Side-chain swaps in a minibinder against adenylate kinase

The target is adenylate kinase from Pseudomonadota.

Target sequence: MKRIAVFGKPGGGKSTLSRDLSARTGIKHFPLDLIEYKHNGERVTPEEYSSKHADLIDTENWIVEGLGTLGSFWLRIDAADTLIYIDLPYYVHYWWITKRLLKSFFVKPEGWPEGSSVLKGTLASWKYLRLSPKFWTPELFSKIQLRGKGKVIIRITSAKEIDDFINNFGDTGVRI

Starting binder sequence: QRIVTLTFTDPDGNVFTFRIPLDDDDGGAQDSFVEVLPFALAILLRVMEKHGPNSPEARKAAREIYDQFDRLDDALDQ

Here is the predicted structure of the unmutated complex.
Amino acid sequence: MKRIAVFGKPGGGKSTLSRDLSARTGIKHFPLDLIEYKHNGERVTPEEYSSKHADLIDTENWIVEGLGTLGSFWLRIDAADTLIYIDLPYYVHYWWITKRLLKSFFVKPEGWPEGSSVLKGTLASWKYLRLSPKFWTPELFSKIQLRGKGKVIIRITSAKEIDDFINNFGDTGVRI
Amino acid sequence: QRIVTLTFTDPDGNVFTFRIPLDDDDGGAQDSFVEVLPFALAILLRVMEKHGPNSPEARKAAREIYDQFDRLDDALDQ
Repeated sequence: MKRIAVFGKPGGGKSTLSRDLSARTGIKHFPLDLIEYKHNGERVTPEEYSSKHADLIDTENWIVEGLGTLGSFWLRIDAADTLIYIDLPYYVHYWWITKRLLKSFFVKPEGWPEGSSVLKGTLASWKYLRLSPKFWTPELFSKIQLRGKGKVIIRITSAKEIDDFINNFGDTGVRI
Repeated sequence: QRIVTLTFTDPDGNVFTFRIPLDDDDGGAQDSFVEVLPFALAILLRVMEKHGPNSPEARKAAREIYDQFDRLDDALDQ
């Protein structure tokens, strides 16, 4: 696996899985927020996003995490050799987003820029998670499977499966 | 029947208790958790409005709520 798309509804541990996978493979992890937003939190133009996204996925090796625009999502589905869909039960997604917010009040999140708002990010995640049943449907997954026929497609539906995937990755002779 | 009791104190000192059934009904735990989350966040928001988001009071409220939710995590792991 060389080009890995990691996606799913908010709060499923996409960033954690992507970082751990990057550490094991040596493949660089790119959260889409890095090309979707300026440092001040404003969105880049659609043209700037599309250009940066195209440049990113033209490279040989990447772990790209996130949804981005709908058009760019399908471009990644086409360009990736490995698709990782994190689809935990909804209450787990809500729970992990909320724990992260609560923890940020008494443990400073590493890597957060000065002036960023964990509360604003949490509210956005809650909003998108509330909208997720309209987008992250069984029909969408069927479409992803059809469009990704012949690729490695992994759907993760429990926290244990995340751990099992990471622990088994790179282990020679272990079933995948 | 296994039940986890979560307890929250609002800024006025009122105590609210939620009983979360855990046995043989993942849907029951999910329903209870979804109702508790907005309530707990509303308490935190009220503390932040009264004392400021960076206040010692907001940190204390967030930790207390986190610890209650951690009790649920511990129970679900068993």

All structures and outcomes here are computed rather than measured, and real binding may differ.

The first trial makes Leu37Phe and Tyr66Arg in the starting binder. Should both swaps be made, predicted recognition of the target deteriorates sharply. Originally, Leu37 rests against target Tyr94 and Thr98, while Tyr66 spans target Lys99, Leu102, Lys103 and Phe106. Arginine may be unwelcome beside those lysines, but the variant cannot be placed reliably on the target, so this is conjecture. The starting binder remains the working design.

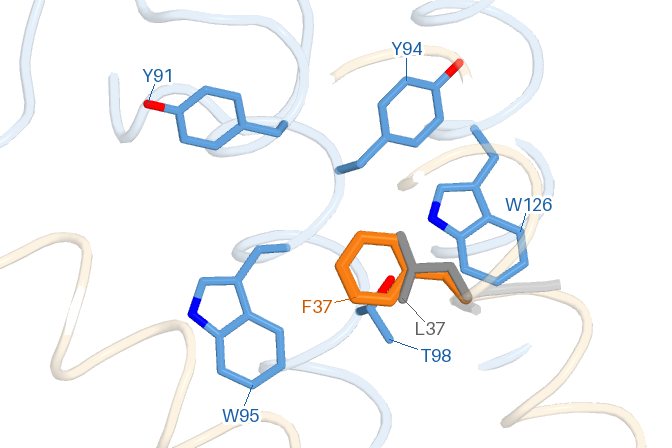
Leu37Phe, with the old side chain gray, the new one orange, and target Tyr91, Tyr94, Trp95, Thr98 and Trp126 blue. Throughout, dashed lines are the polar contacts of just the one model drawn; the description keeps to bonds found in a majority of the models.

After Gln30Glu and Phe69Met, the binder is expected to bind tighter. Glu30 lies against target Tyr91, as the glutamine did. Met69 keeps target Trp95 but trades Leu102 for Thr98 and Lys99, and binder Val36 now reaches Trp95 too. Flexible methionine may settle around the tryptophan more easily than a rigid ring, although the two swaps cannot be judged separately. Both enter the working design.

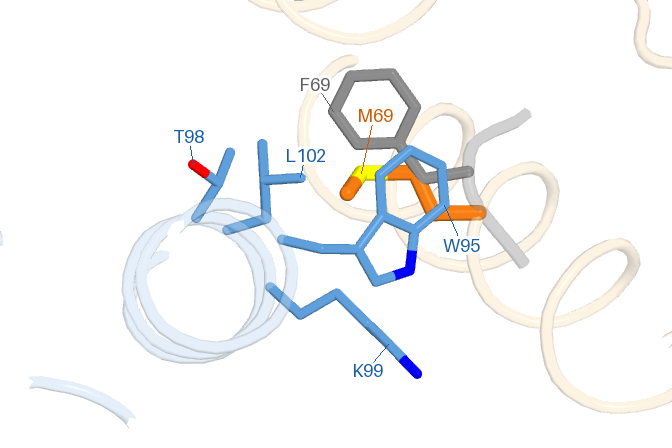
Phe69Met beside target Trp95, Thr98, Lys99 and Leu102.

Once Leu41Met and Leu76Ile are introduced, the modelled interaction persists essentially unaltered. Met41 retains target Thr98 and Trp126 and extends to Leu101, while binder position 76 has no lasting contact with either side chain. The extra hydrophobic contact brings no evident benefit, and neither swap is kept.

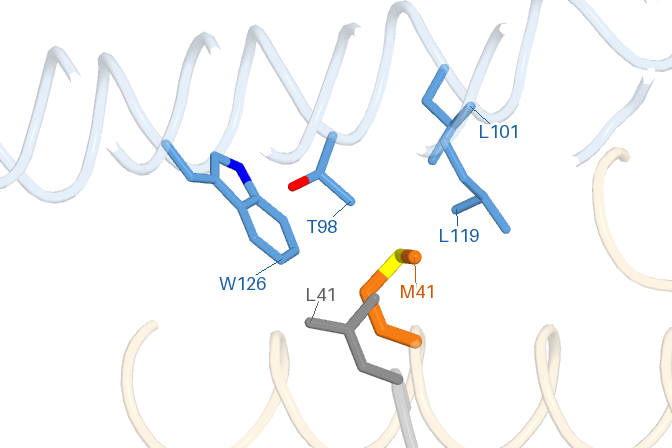
Leu41Met with target Thr98, Leu101, Leu119 and Trp126.

When it comes to Phe33Ile and Met48Val, predicted binding stays about where it was. Ile33 preserves the contacts with target Tyr91 and Trp95, Val48 still meets target Phe105, and binder Leu44 picks up target Leu102. Smaller hydrophobic side chains appear adequate at both positions, but the working design is unchanged.

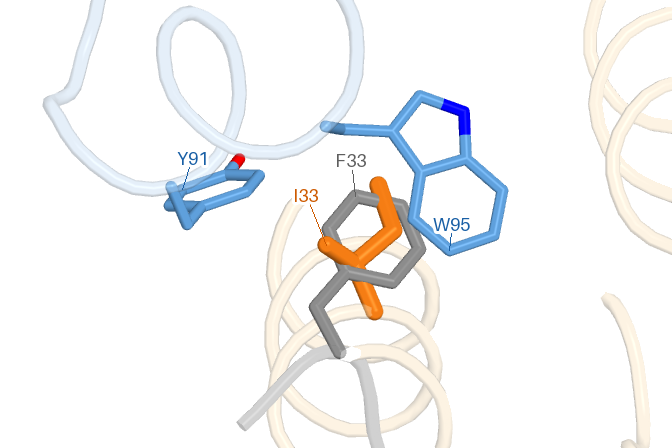
Phe33Ile next to target Tyr91 and Trp95.

Asp24Gly and Gly28Ala, when placed in the working design, leave computed binding much as it was. Binder position 24 lies in a loop and position 28 in the first helix. Neither engages the target steadily before or after, which probably explains the indifference. The swaps are set aside.

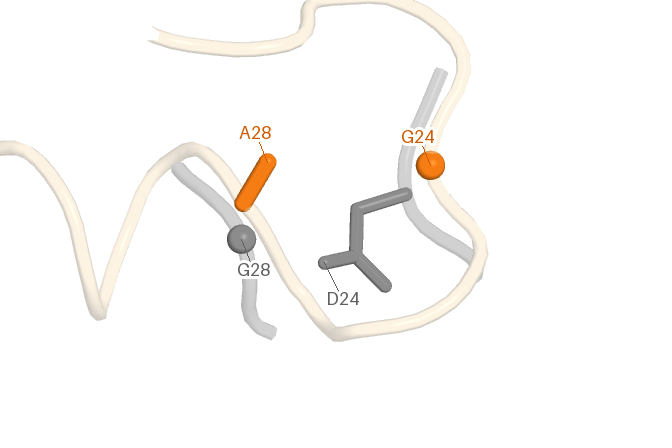
Asp24Gly and Gly28Ala, with the old binder laid onto the new pose and no target residue near enough to draw.

Should Ala58Val and Leu72Arg be made, recognition is predicted to continue largely unaltered. In the second helix, Val58 keeps target Phe105 and Arg72 keeps target Trp95, perhaps because arginine's long stem can stand in for leucine. Binder Leu44 gains target Leu102, while binder Arg59 and Asp73 stop packing against target Phe105 and Trp95, respectively. The pair is not retained.

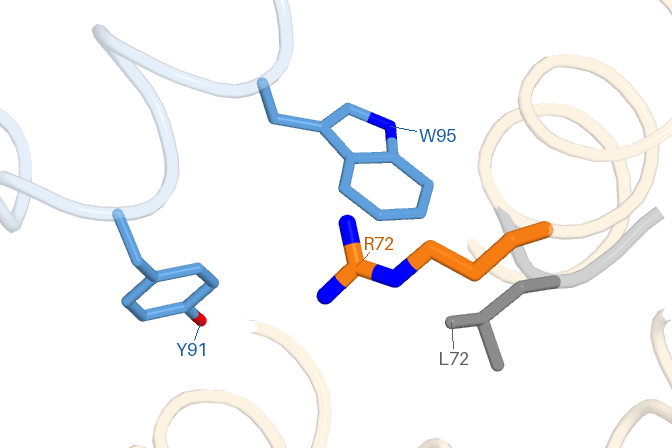
Leu72Arg with target Tyr91 and Trp95.

After Val36Ile and Leu72Phe, the binder is expected to bind about as before. Both enlarged side chains still lean on target Trp95, while binder Asp73 loses its packing there. Simply adding hydrophobic bulk around this tryptophan seems insufficient, and the working design stands.

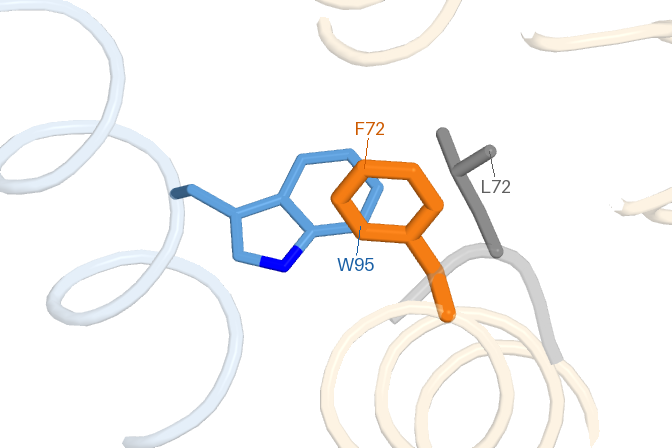
Leu72Phe beside target Trp95.

Once Leu41Arg and Ala58Asp are introduced, the predicted interaction holds roughly steady. Arg41 gives up the leucine's contacts with target Thr98 and Trp126 and only grazes Tyr94. Asp58 remains against target Phe105. The contacts do not explain why lost packing and added charges cost so little. Neither swap is adopted.

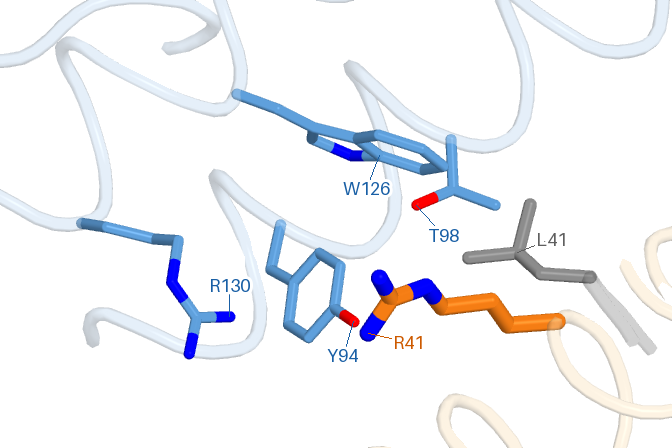
Leu41Arg with target Tyr94, Thr98, Trp126 and Arg130.

As for Glu30Arg and Met48Arg, modelled binding stays near its previous level. Position 30 contacts target Tyr91 with either charge, suggesting that charge matters little there. Arg48 only brushes target Phe105, which also loses binder Ala58 and Arg59, and binder Leu41 parts from target Trp126. These losses carry no clear penalty, but the swaps are not carried forward.

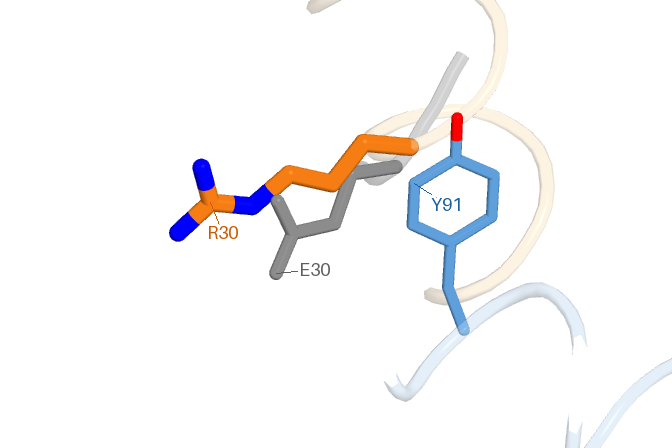
Glu30Arg next to target Tyr91.

Pro53Leu and Arg63Lys, placed in the working design, leave predicted binding about where it was. In the binder's loop, Leu53 settles against target Phe105, which proline scarcely reached. Lys63 preserves both the positive charge and the contact with target Phe106. Fuller coverage of Phe105 apparently adds little, and both swaps are dropped.

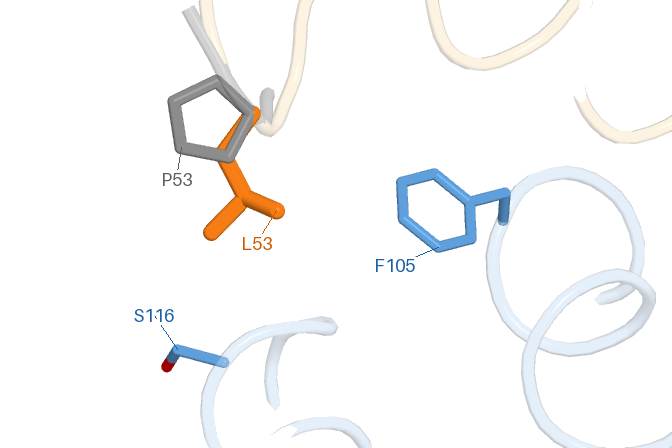
Pro53Leu with target Phe105 and Ser116.

Should Phe33Ile and Asp73Tyr be made, predicted recognition improves greatly. Asp73 had packed against and hydrogen-bonded to target Trp95, with a salt bridge to Lys99. Tyr73 instead lies across target Tyr91, Val92 and Trp95 and hydrogen-bonds to Trp96. A broad ring with a polar tip plausibly suits this largely aromatic patch.

Meanwhile, Ile33 keeps target Tyr91 but releases Trp95, and contacts along the first helix shift. Binder Val34 gains target Tyr91 and Tyr94, and binder Leu37 gains target Trp126, while binder Val36 and Leu41 leave target Trp95 and Thr98, respectively. Phe33Ile made little difference alongside Met48Val, which hints at a role for the tyrosine, but the smaller isoleucine may be making room for it. The two join the working design together.

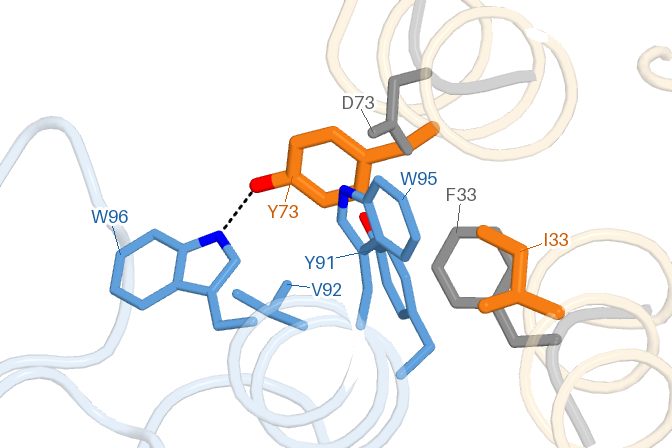
Asp73Tyr and Phe33Ile with target Tyr91, Val92, Trp95 and Trp96, the old binder laid onto the new pose.

After Glu30Asp and Ala62Ile, the binder is expected to bind far more loosely. The shorter Asp30 only skims target Tyr90 and Tyr91. Ile62 meets the same target residues as alanine, Leu102, Phe105 and Phe106, but needs more space among them. Binder Val34, Leu37 and Pro38 lose target Tyr91, Trp95 and Trp126, respectively. Crowding at 62, reduced reach at 30, or both may displace the binder. The pair is discarded.

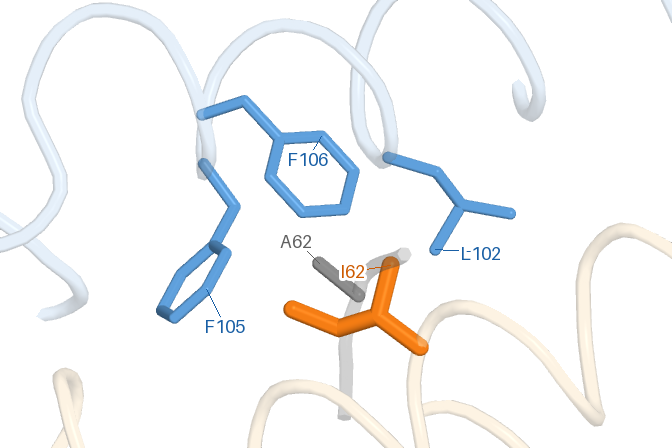
Ala62Ile among target Leu102, Phe105 and Phe106.

Once Leu37Trp and Met69Tyr are introduced, the computed interaction weakens greatly. Leu37 had bridged target Tyr94, Trp95, Thr98 and Trp126, whereas tryptophan retains only Thr98 and Trp126. Tyr69 still meets target Trp95, but binder Tyr73 loses target Val92 and its hydrogen bond to Trp96. The larger rings may prop the surfaces apart, so that neighbouring contacts suffer. The working design keeps Leu37 and Met69.

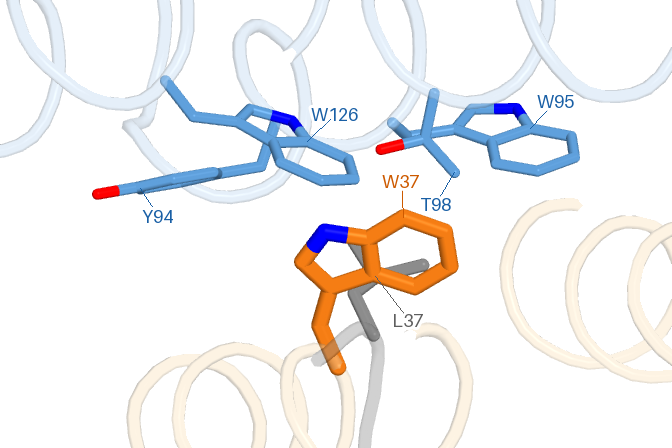
Leu37Trp with target Tyr94, Trp95, Thr98 and Trp126.

When it comes to Met69Phe and Tyr73Asp, which restore two starting residues, predicted binding gets much worse. Phe69 touches target Trp95, Lys99 and Leu102. Asp73 recovers its hydrogen bond to target Trp95, and both it and binder Asp70 form salt bridges with target Lys99. However, the tyrosine's reach to target Tyr91, Val92 and Trp96 is gone, and binder Val34 leaves target Tyr91 and Tyr94. The salt bridges seem a poor exchange for that packing, and the reversal is rejected.

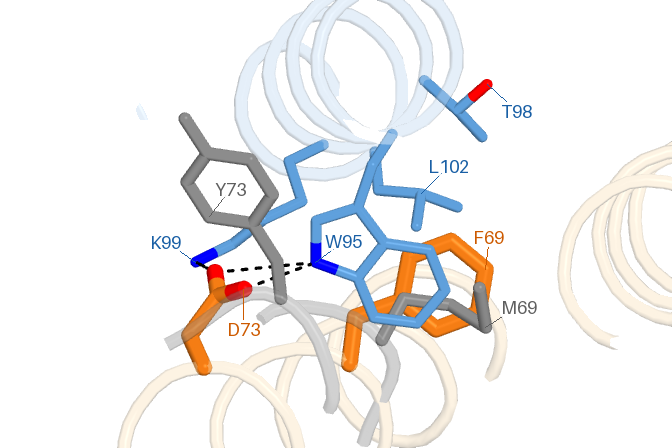
Tyr73Asp and Met69Phe with target Trp95, Thr98, Lys99 and Leu102, the old binder laid onto the new pose.

Leu37Phe and Ala62Val, placed in the working design, shift modelled binding very unfavorably. Each larger side chain keeps its predecessor's target partners, yet binder Val34, Leu44 and Leu45 lose target Tyr91, Phe105 and Leu119, respectively. Binder Leu44 and Met48 now meet target Trp112. This suggests that extra bulk at already snug sites pushes the binder out of position. Neither swap is kept.

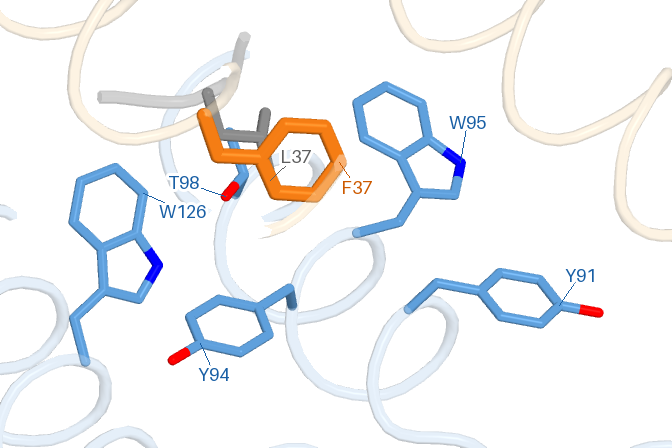
Leu37Phe amid target Tyr91, Tyr94, Trp95, Thr98 and Trp126.

Should Asp70Glu and Tyr73Pro be made, recognition is predicted to deteriorate. Glu70 exchanges packing against target Trp95 for a salt bridge with Lys99. Pro73 makes no lasting contact, forfeiting the tyrosine's packing and its hydrogen bond to target Trp96. Proline also lacks a backbone amide hydrogen and may disturb the second helix. The working design stays as it is.

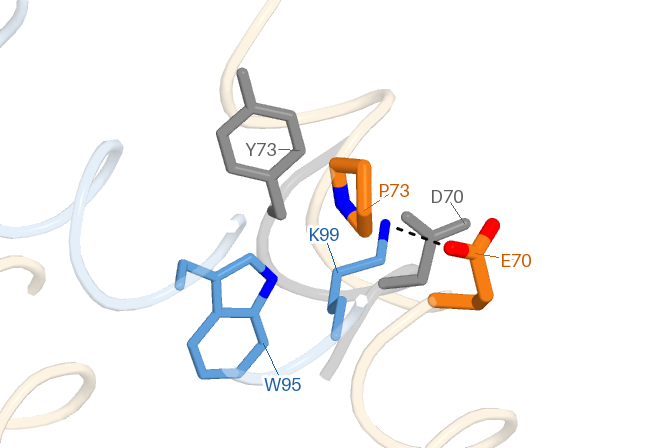
Tyr73Pro and Asp70Glu with target Trp95 and Lys99, the old binder laid onto the new pose.

After Leu41Glu and Tyr66Arg, the binder is expected to bind much more loosely. Glu41 keeps target Trp126 and adds a hydrogen bond to Tyr94 and a salt bridge to Arg130. Arg66, however, scarcely reaches target Leu102 and Phe106, where tyrosine had covered both along with Trp95, Lys99 and Lys103. Binder Leu37 also loses target Thr98 and Trp126. Lost packing and repulsion from the lysines may outweigh the new polar bonds. This fits the first trial, though Tyr66Arg is not isolated in either. The pair is set aside.

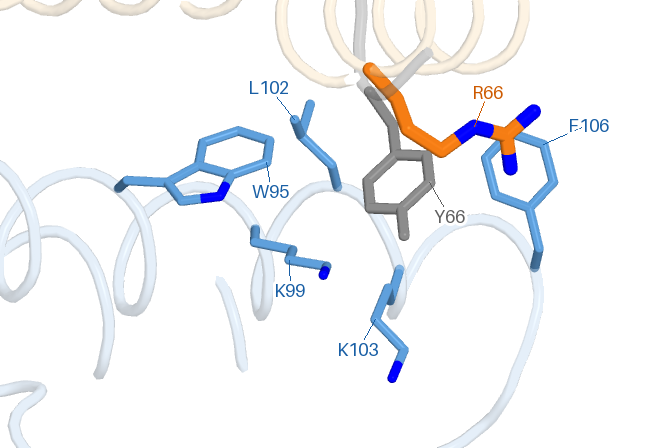
Tyr66Arg with target Trp95, Lys99, Leu102, Lys103 and Phe106.

Once Ala62Met and Tyr66Trp are introduced, the predicted interaction weakens sharply. Met62 holds target Phe105 but loses Leu102 and Phe106. Trp66 keeps target Lys99, Leu102 and Lys103 but loses Trp95 and Phe106. These binder positions lie one helical turn apart, and enlarging both probably keeps the helix from sitting close. Neither swap is adopted.

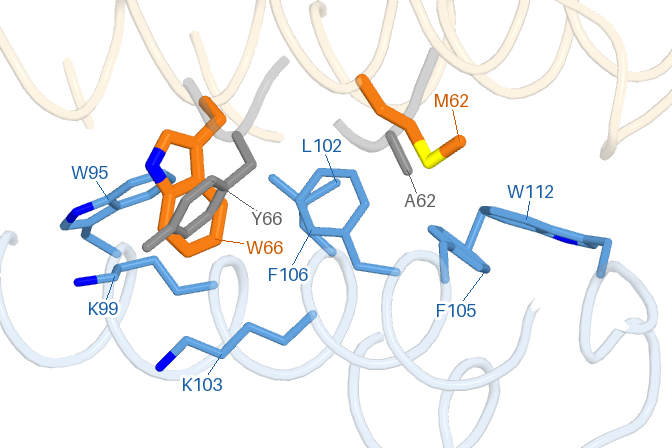
Tyr66Trp and Ala62Met with target Trp95, Lys99, Leu102, Lys103, Phe105, Phe106 and Trp112.

The best design overall carries Gln30Glu, Phe33Ile, Phe69Met and Asp73Tyr. It is predicted to bind far better than the starting binder, and its interface is modelled with confidence.

Final binder sequence: QRIVTLTFTDPDGNVFTFRIPLDDDDGGAEDSIVEVLPFALAILLRVMEKHGPNSPEARKAAREIYDQMDRLYDALDQ

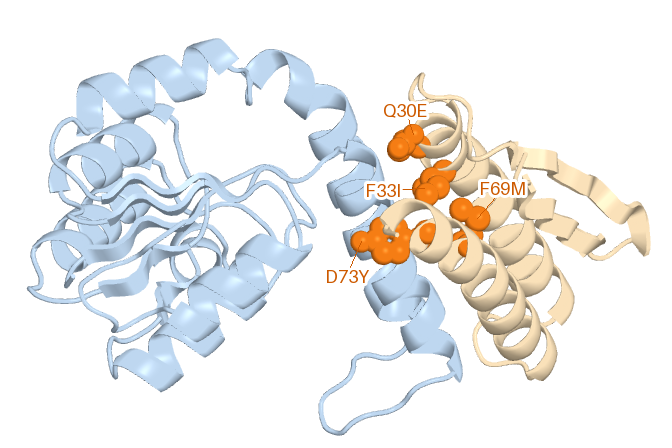
The whole final complex, with the target pale blue, the binder pale orange and side chains that differ from the start as orange spheres.

The predictions favor two binder helices fitted closely to a hydrophobic, aromatic-rich target surface. On the second helix, they favor tyrosine at 73 to cover target Tyr91, Val92 and Trp95 and hydrogen-bond to Trp96, with flexible methionine nearby at 69. They also favor tyrosine at 66, stretching from target Trp95 to Phe106, and small alanine at 62 against target Leu102, Phe105 and Phe106. On the first helix, medium-sized aliphatic residues fit: Ile33 and Val34 beside target Tyr91, and Leu37 among target Tyr94, Trp95, Thr98 and Trp126.

Because the swaps come in pairs, these individual preferences are inferences. Binder positions 30, 41, 48, 58 and 72 appear more tolerant, accepting even charged residues, at least before Ile33 and Tyr73 are in place. The changes to avoid, as modelled, are aromatic bulk at 37, side chains larger than alanine at 62, arginine or tryptophan at 66, and giving up the tyrosine packing at 66 or 73, even when a salt bridge is gained.